Side-chain replacements in a minibinder for a polysaccharide deacetylase

The target is a polysaccharide deacetylase from Lachnospiraceae, possibly a single domain of it.

Target sequence: MQDSREKKQCLIFVRNNANDTADRIEAYAKKSGMKVVETIFNTDKKAVERLRYYIERDAIICVLVRDVVDISMELNEIKAVMTLAAEHGISINTGAVKKLP

Starting minibinder sequence: SREADERALRIARRLEREVTDKDLDELADVFNKSRLSKETRREAREILERVREKVEREAPKVKSPKEKRLNQKASDYITLGFSLLEAQD

A model of the two together, with the target as the first chain:
Amino acid sequence: MQDSREKKQCLIFVRNNANDTADRIEAYAKKSGMKVVETIFNTDKKAVERLRYYIERDAIICVLVRDVVDISMELNEIKAVMTLAAEHGISINTGAVKKLP
Amino acid sequence: SREADERALRIARRLEREVTDKDLDELADVFNKSRLSKETRREAREILERVREKVEREAPKVKSPKEKRLNQKASDYITLGFSLLEAQD
Repeated sequence: MQDSREKKQCLIFVRNNANDTADRIEAYAKKSGMKVVETIFNTDKKAVERLRYYIERDAIICVLVRDVVDISMELNEIKAVMTLAAEHGISINTGAVKKLP
Repeated sequence: SREADERALRIARRLEREVTDKDLDELADVFNKSRLSKETRREAREILERVREKVEREAPKVKSPKEKRLNQKASDYITLGFSLLEAQD
């Protein structure tokens, strides 16, 4: 039966004002059959808090970024996000979007 | 520095033999805190590409939650490693 199956959900996380990047990642997510639950722009400290919130809810399968260094200027914050994501089986993926123009 | 170059390659080579949480963490620290020579960055990238391939091959075979978490962490930290090396270019 091919019905309206729940699409796998993803989160997009990009640098402040990276609208072109966000659009490219969204196009990739849709082509890949994923529903984008939110696109977070890294405008302030609360952006990473919101990213962690989505990871902790365990409702997404991946976080799509242009580059993992876009998550934070602080390596320890990047590590904390990656560790939390791994605990939930959530990938933080740049490989799926590296080939986008 | 020469010491940082040697440590970076030693950690990368250890990861090629066995992926561990400690070495993933240490790799990110060295790549972030130390300026590595161009030759060391090139060799480190080559080693990490092989580690990534192994991690990707093993991903569908891992069974336990602990192994799955480590495999996922390895994939993400390898990506981070590439990004940190590129930041030095």

All structures here are computer models, and every effect on binding is predicted from them rather than measured.

We compare each mutant with the baseline, the best design so far, which at first is the starting sequence. The first mutant makes Tyr77→Phe and Leu84→Ala in the binder's fourth helix. Tyr77 rests against target Lys79 and Met82, while Leu84 only grazes target Val69 and Leu75. The predicted outcome is a far looser binder, so the baseline stays. The model cannot place this mutant on the target with confidence. Losing the tyrosine hydroxyl or most of the leucine side chain could be responsible.

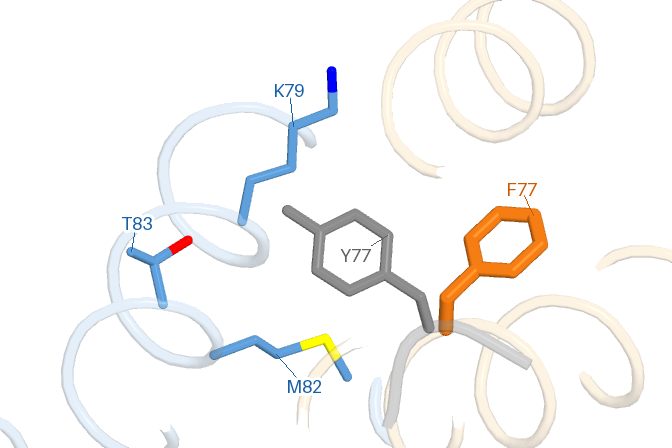
Binder Tyr77→Phe laid onto the baseline pose near target Lys79, Met82 and Thr83, with the old side chain gray, the new one orange and target residues blue. Dashes in these pictures mark polar contacts in a single prediction; the text counts only contacts that most of the models share.

Next come Gln72→His and Ser83→Tyr on the same helix. Gln72 lies against target Ala86 and Ser91, and Ser83 hydrogen-bonds to Asp67 in a target loop. Checked in silico, the pair looks like a large downgrade and is dropped. No reliable binding arrangement emerges. A tyrosine ring may be too large for the serine's place, although the histidine could also contribute.

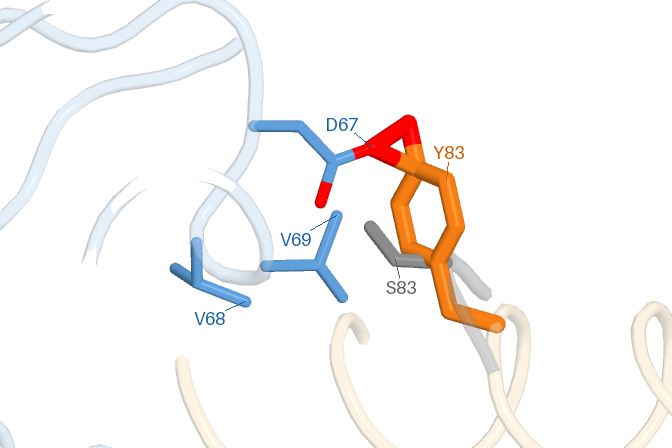
Binder Ser83→Tyr with target Asp67, Val68 and Val69.

Now take Tyr77→Trp with Leu84→Val. The tyrosine's partners are target Lys79 and Met82, and the leucine sits at the fringe of target Val69 and Leu75. These replacements are predicted to weaken binding greatly, and neither is kept. The modelled complex is too uncertain to show new contacts. One side chain grows while the other shortens and branches, and we cannot separate their effects.

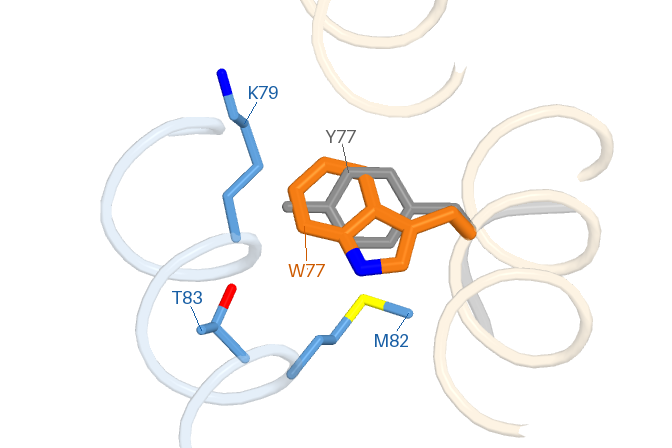
Binder Tyr77→Trp with target Lys79, Met82 and Thr83.

The following mutant combines Asn32→Gly with Tyr77→His. Asn32, in the binder's second helix, leans on target Leu75, and Tyr77 covers target Lys79 and Met82. The computed result is a binder likely to be much looser than the baseline, which stands. Its position on the target is unresolved. Glycine tends to destabilize helices and histidine offers a smaller, more polar ring, so either replacement might do harm.

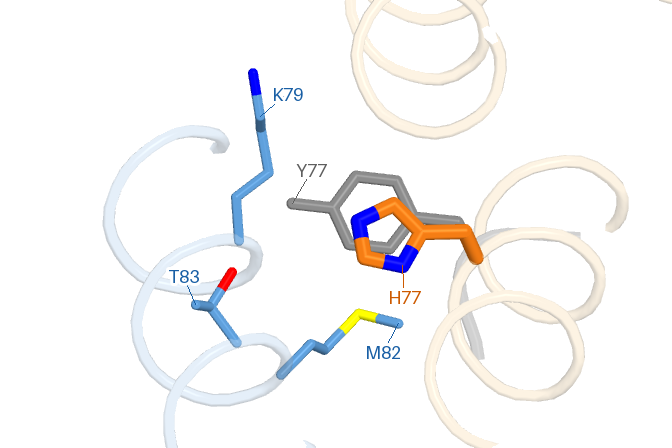
Binder Tyr77→His with target Lys79, Met82 and Thr83.

Consider Gln72→Asp and Leu80→Glu. Gln72 meets target Ala86 and Ser91, while Leu80 nestles among target Val68, Leu75, Ile78 and Met82. In the calculation this looks like a severe step down, and we discard it. There is no trustworthy docked structure. Burying a carboxylate among nonpolar side chains is costly, which makes Glu80 the natural suspect, though it is not tested apart from Asp72.

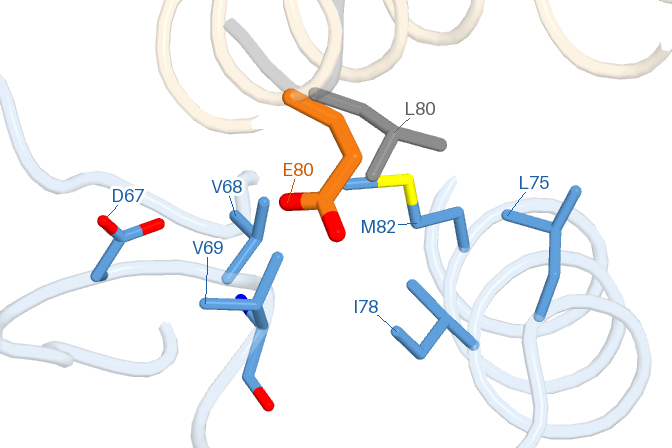
Binder Leu80→Glu laid onto the baseline pose among target Asp67, Val68, Val69, Leu75, Ile78 and Met82.

Another mutant makes Gln72→Met and Ser83→His. The glutamine contacts target Ala86 and Ser91, and the serine bonds to target Asp67. The pair is expected to weaken binding, so the baseline is unchanged. Met72 lies along target Gly89, Ile90 and Ser91 but leaves Ala86. His83 keeps the hydrogen bond and presses against target Asp67 and Val69, and binder Lys73 gains a hydrogen bond to target Thr83. These contacts do not readily explain the decline, which warns us against judging an interface by added contacts alone.

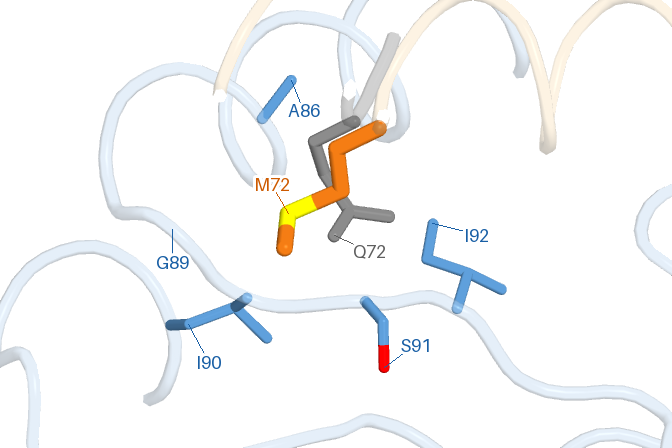
Binder Gln72→Met with target Ala86, Gly89, Ile90, Ser91 and Ile92.

We turn to Asn32→Arg with Lys73→Asp. Asn32 contacts target Leu75, and Lys73, in the fourth helix, just brushes target Thr83 and Ala86. The prediction is far looser binding, and both are set aside. The model finds no dependable placement. Arginine would bring positive charge near target Lys79, and aspartate shortens the lysine and reverses its charge; either could be unfavorable.

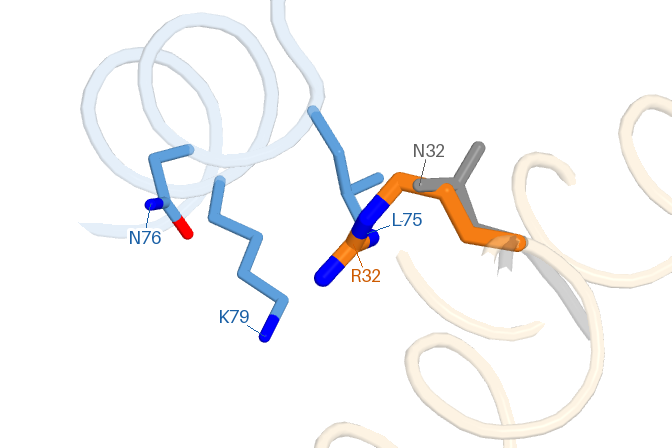
Binder Asn32→Arg laid onto the baseline pose near target Leu75, Asn76 and Lys79.

The next replacement is Leu84→Ile, made alone. The leucine has only slight contact with target Val69 and Leu75. Evaluated computationally, it looks like a major downgrade and is not kept. The binder no longer docks convincingly, which such slight contacts do not explain. Isoleucine is the same size but branches closer to the backbone, so leucine's shape may matter to the helix or its packing. This also means that we cannot blame position 77 for the earlier mutants that replaced Leu84 as well.

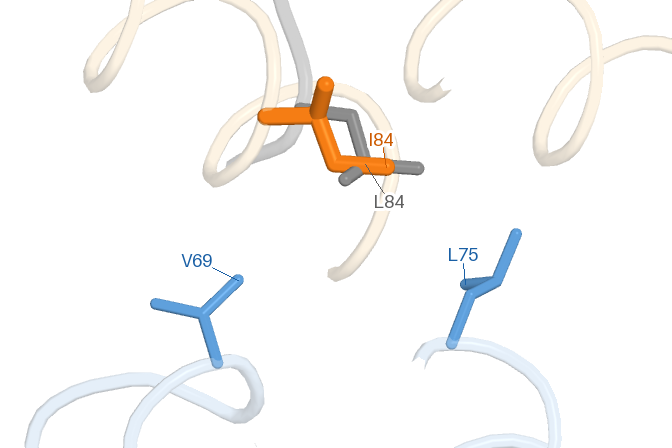
Binder Leu84→Ile with target Val69 and Leu75.

Asp29→Leu and Asn32→Ser both fall in the second helix. Asp29 forms a salt bridge with target Lys79, and Asn32 sits against target Leu75. Together they are predicted to weaken binding sharply, and the baseline holds. The resulting complex is poorly defined. Leucine offers the lysine's amino group no polar partner, and serine may be too short to reach the target leucine.

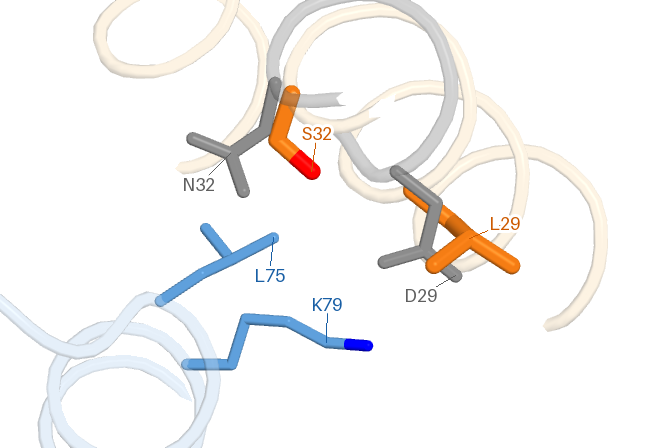
Binder Asp29→Leu and Asn32→Ser with target Leu75 and Lys79.

Next we pair Ala28→Gly with Asp76→Glu. Ala28, in the second helix, touches target Leu75, and Asp76, in the fourth, touches target Met82. The modelled outcome is a much looser binder, which we drop. No binding mode is convincing. Each replacement differs by just one carbon, but glycine may loosen the helix, and glutamate may push its charge into a space that fits only aspartate.

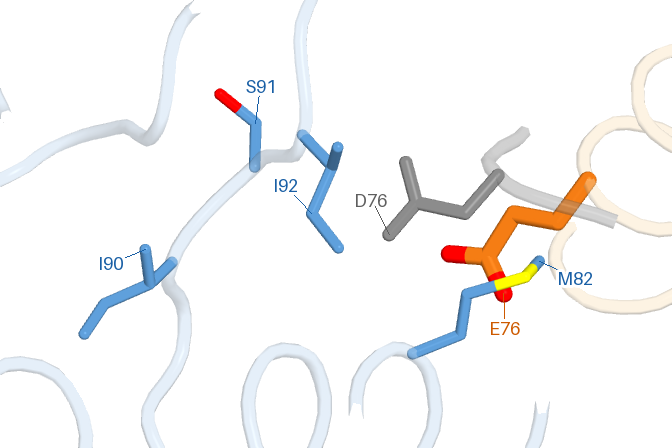
Binder Asp76→Glu with target Met82, Ile90, Ser91 and Ile92.

Now consider Ala28→Val and Asn32→Leu. The original residues lie one helical turn apart, and both contact target Leu75. In silico this looks like a steep downgrade, so neither goes forward. The model is unsure where the binder sits. Adding nonpolar surface beside a leucine is chemically reasonable, but valine may crowd the site or suit the helix poorly, and the asparagine's amide may be needed.

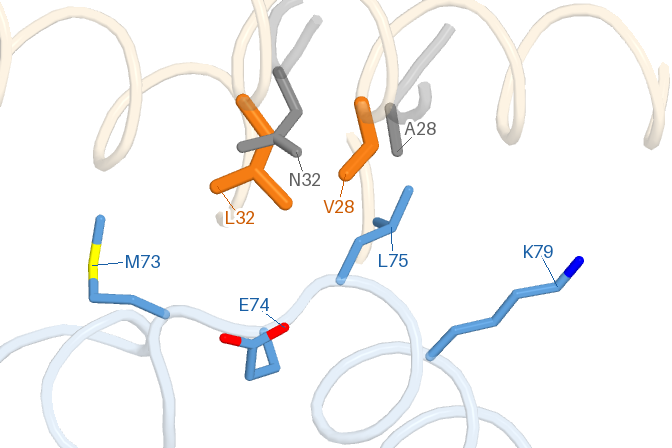
Binder Asn32→Leu and Ala28→Val with target Met73, Glu74, Leu75 and Lys79.

The following mutant carries Arg69→Lys and Leu84→Gly, both in the fourth helix. Arg69 lies against target Glu87, and Leu84 skims target Val69 and Leu75. The replacements are predicted to reduce binding greatly and are discarded. New contacts cannot be assigned with confidence. Lysine preserves the charge, whereas glycine removes the whole side chain from a position already seen to be sensitive, so Gly84 is the likelier cause.

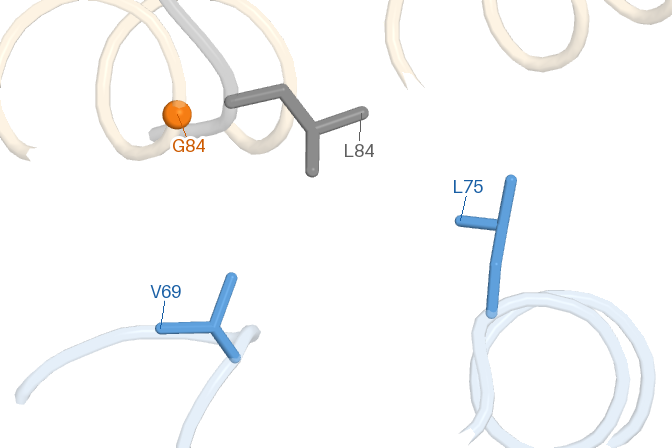
Binder Leu84→Gly laid onto the baseline pose near target Val69 and Leu75.

Asp25→Glu is a single replacement in the second helix. Asp25 both rests against target Lys79 and forms a salt bridge with it. The predicted result is a looser binder, and we keep the baseline. Glu25 still touches the lysine, but the salt bridge is gone, and binder Ala28 loses contact with target Leu75. The longer side chain probably holds the same charge in a less useful place.

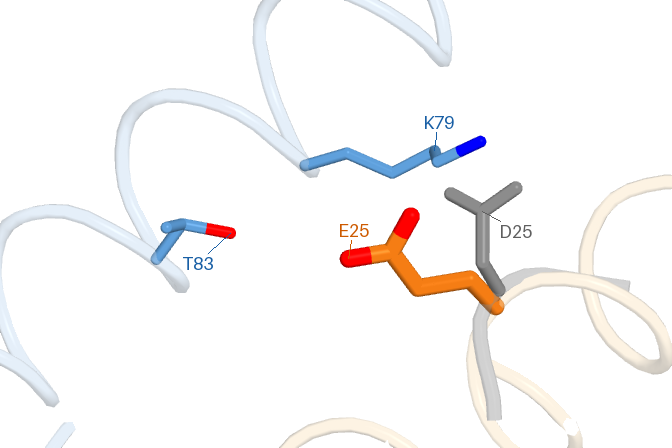
Binder Asp25→Glu with target Lys79 and Thr83.

We next make Asp29→Asn and Ala87→Arg. Asp29 is salt-bridged to target Lys79, while Ala87, late in the fourth helix, has no consistent target contact. Checked by computation, the pair looks like an upgrade and becomes the baseline. Asn29 hydrogen-bonds to the lysine, and Arg87 just reaches target Val69. Meanwhile binder Ala28 loses target Leu75, Arg69 loses target Glu87, and Gln72 loses target Ser91. The contacts do not account for the gain, and neither replacement can take sole credit. A neutral hydrogen-bonding partner does appear sufficient at position 29.

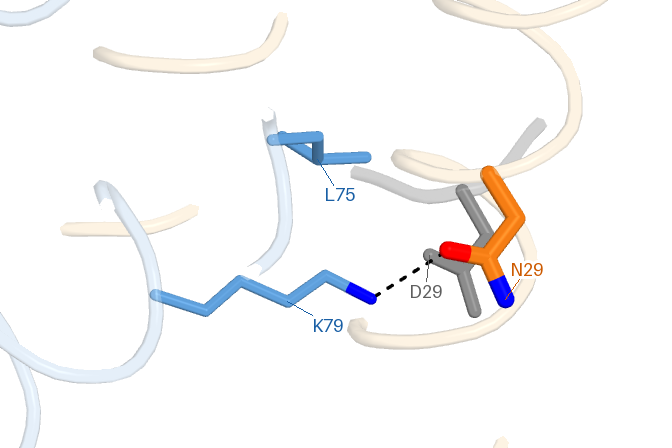
Binder Asp29→Asn with target Leu75 and Lys79.

On this baseline we try Asn29→Gln and Thr79→Gln. Asn29 hydrogen-bonds to target Lys79, and binder Thr79, in the fourth helix, lightly touches Thr94 in a target loop. The pair is computed to weaken binding and is not kept. Gln29 loses the hydrogen bond and only grazes target Leu75 and Lys79, while Gln79 stays in marginal contact with target Thr94. Binder Asp76 also slips off target Met82. As at position 25, extra length may misplace the polar group, though Gln79 could share the blame.

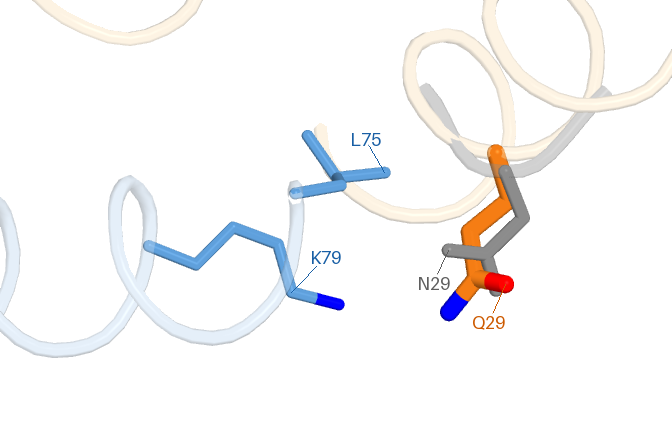
Binder Asn29→Gln with target Leu75 and Lys79.

Another mutant combines Tyr77→Asn with Leu84→Ala. Tyr77 still lies across target Lys79 and Met82, with Leu84 at the edge of target Val69 and Leu75. The expected outcome is far looser binding, so the baseline remains. The model settles on no credible complex. Both replacements remove nonpolar surface, but the loss of Leu84 might be enough by itself.

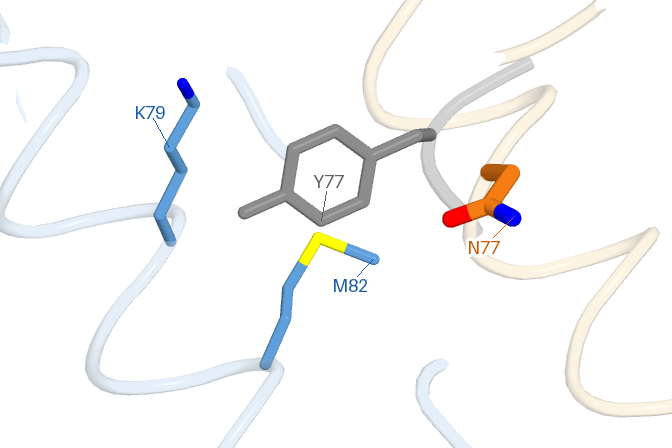
Binder Tyr77→Asn with target Lys79 and Met82.

Now take Gln72→Arg alone. In the current baseline the glutamine makes only glancing contact with target Ala86. In silico this looks like a large upgrade, and it becomes the baseline. Arg72 lies firmly against that alanine and hydrogen-bonds to the backbone of target Ile90, in the loop following the alanine's helix. Arginine's long stem and hydrogen-bond donors plausibly let it engage helix and loop together. With no other replacement present, the predicted gain belongs to this one.

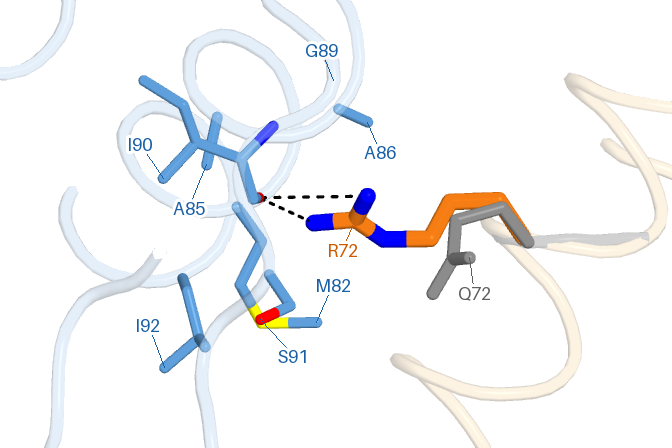
Binder Gln72→Arg with target Met82, Ala85, Ala86, Gly89, Ile90, Ser91 and Ile92.

The next mutant makes Arg69→Ala and Arg72→Ile. Arg69 now has no stable target contact, while Arg72 contacts target Ala86 and bonds to the backbone of target Ile90. The pair is predicted to strengthen binding, and both are carried forward. Ile72 gives up the hydrogen bond and fits against target Ala86, Gly89 and Ser91, and Ala69 brushes target Ala86 and Glu87. Elsewhere, binder Asp25 regains close contact with target Lys79, Lys73 hydrogen-bonds to target Thr83, and Asp76 bonds to the backbone of target Ile92. Smaller side chains may let the helix seat more closely, although the two replacements cannot be separated.

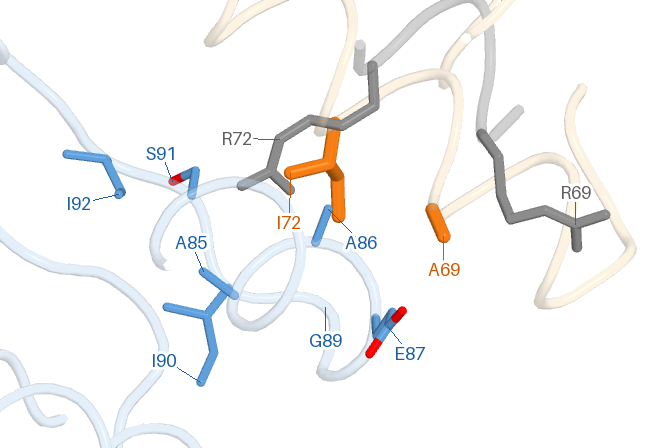
Binder Arg72→Ile and Arg69→Ala with target Ala85, Ala86, Glu87, Gly89, Ile90, Ser91 and Ile92.

Consider Asn32→Glu with Asp76→Ile. Asn32 rests on target Leu75, while Asp76 contacts target Met82, Ser91 and Ile92 and hydrogen-bonds to the backbone of that isoleucine, in a strand. The predicted outcome is a far looser binder, and the baseline stays. No reliable complex is obtained. An isoleucine side chain cannot make the backbone hydrogen bond, and glutamate puts a charge beside a leucine, so both are plausible causes.

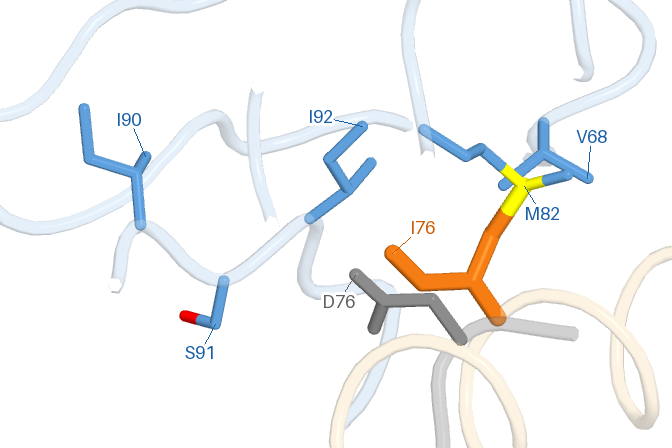
Binder Asp76→Ile with target Val68, Met82, Ile90, Ser91 and Ile92.

The best design overall therefore differs from the start by Asp29→Asn, Arg69→Ala, Gln72→Ile and Ala87→Arg. Its interface is modelled with confidence, and it is predicted to bind far better than the starting design.

Final minibinder sequence: SREADERALRIARRLEREVTDKDLDELANVFNKSRLSKETRREAREILERVREKVEREAPKVKSPKEKALNIKASDYITLGFSLLERQD

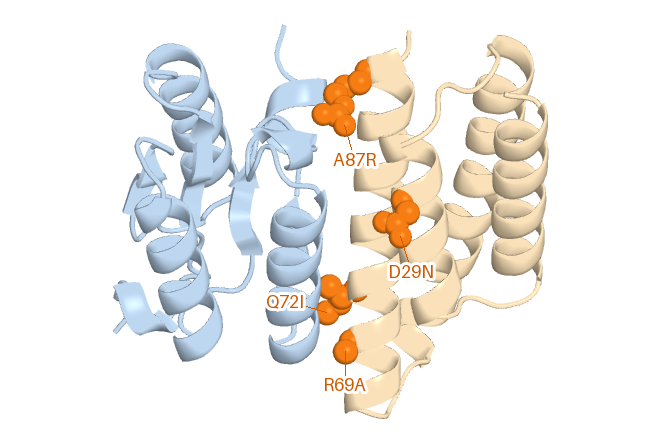
The whole final complex, with the target pale blue, the binder pale orange and the side chains that differ from the start as orange spheres.

For this target, the predictions favor a nonpolar center bordered by well-placed polar groups. Binder Leu80 fills the patch formed by target Val68, Leu75, Ile78 and Met82, and Tyr77 covers target Lys79 and Met82, although neither is tested alone. Position 84 favors leucine despite its slight contact. Position 72 does best with a side chain that engages both target Ala86 and the neighboring loop: arginine serves well, and isoleucine paired with Ala69 serves better.

Around this center, the models favor short polar residues: binder Asp25 and Asn29 for target Lys79, Asn32 beside target Leu75, Asp76 for the backbone of target Ile92, and Ser83 for target Asp67. Binder Lys73 and Thr79 add contacts with target Thr83 and Thr94, respectively. Binder Glu86 lies near the like-charged target Asp67, a possible liability that remains untested.

The clearest changes to avoid, according to the predictions, are replacing binder Leu84 and lengthening Asp25. Paired replacements also argue, less directly, against charge at position 80, glycine in the contacting helices, longer side chains at positions 29 and 76, large rings at position 83, and replacing Asn32 or Tyr77.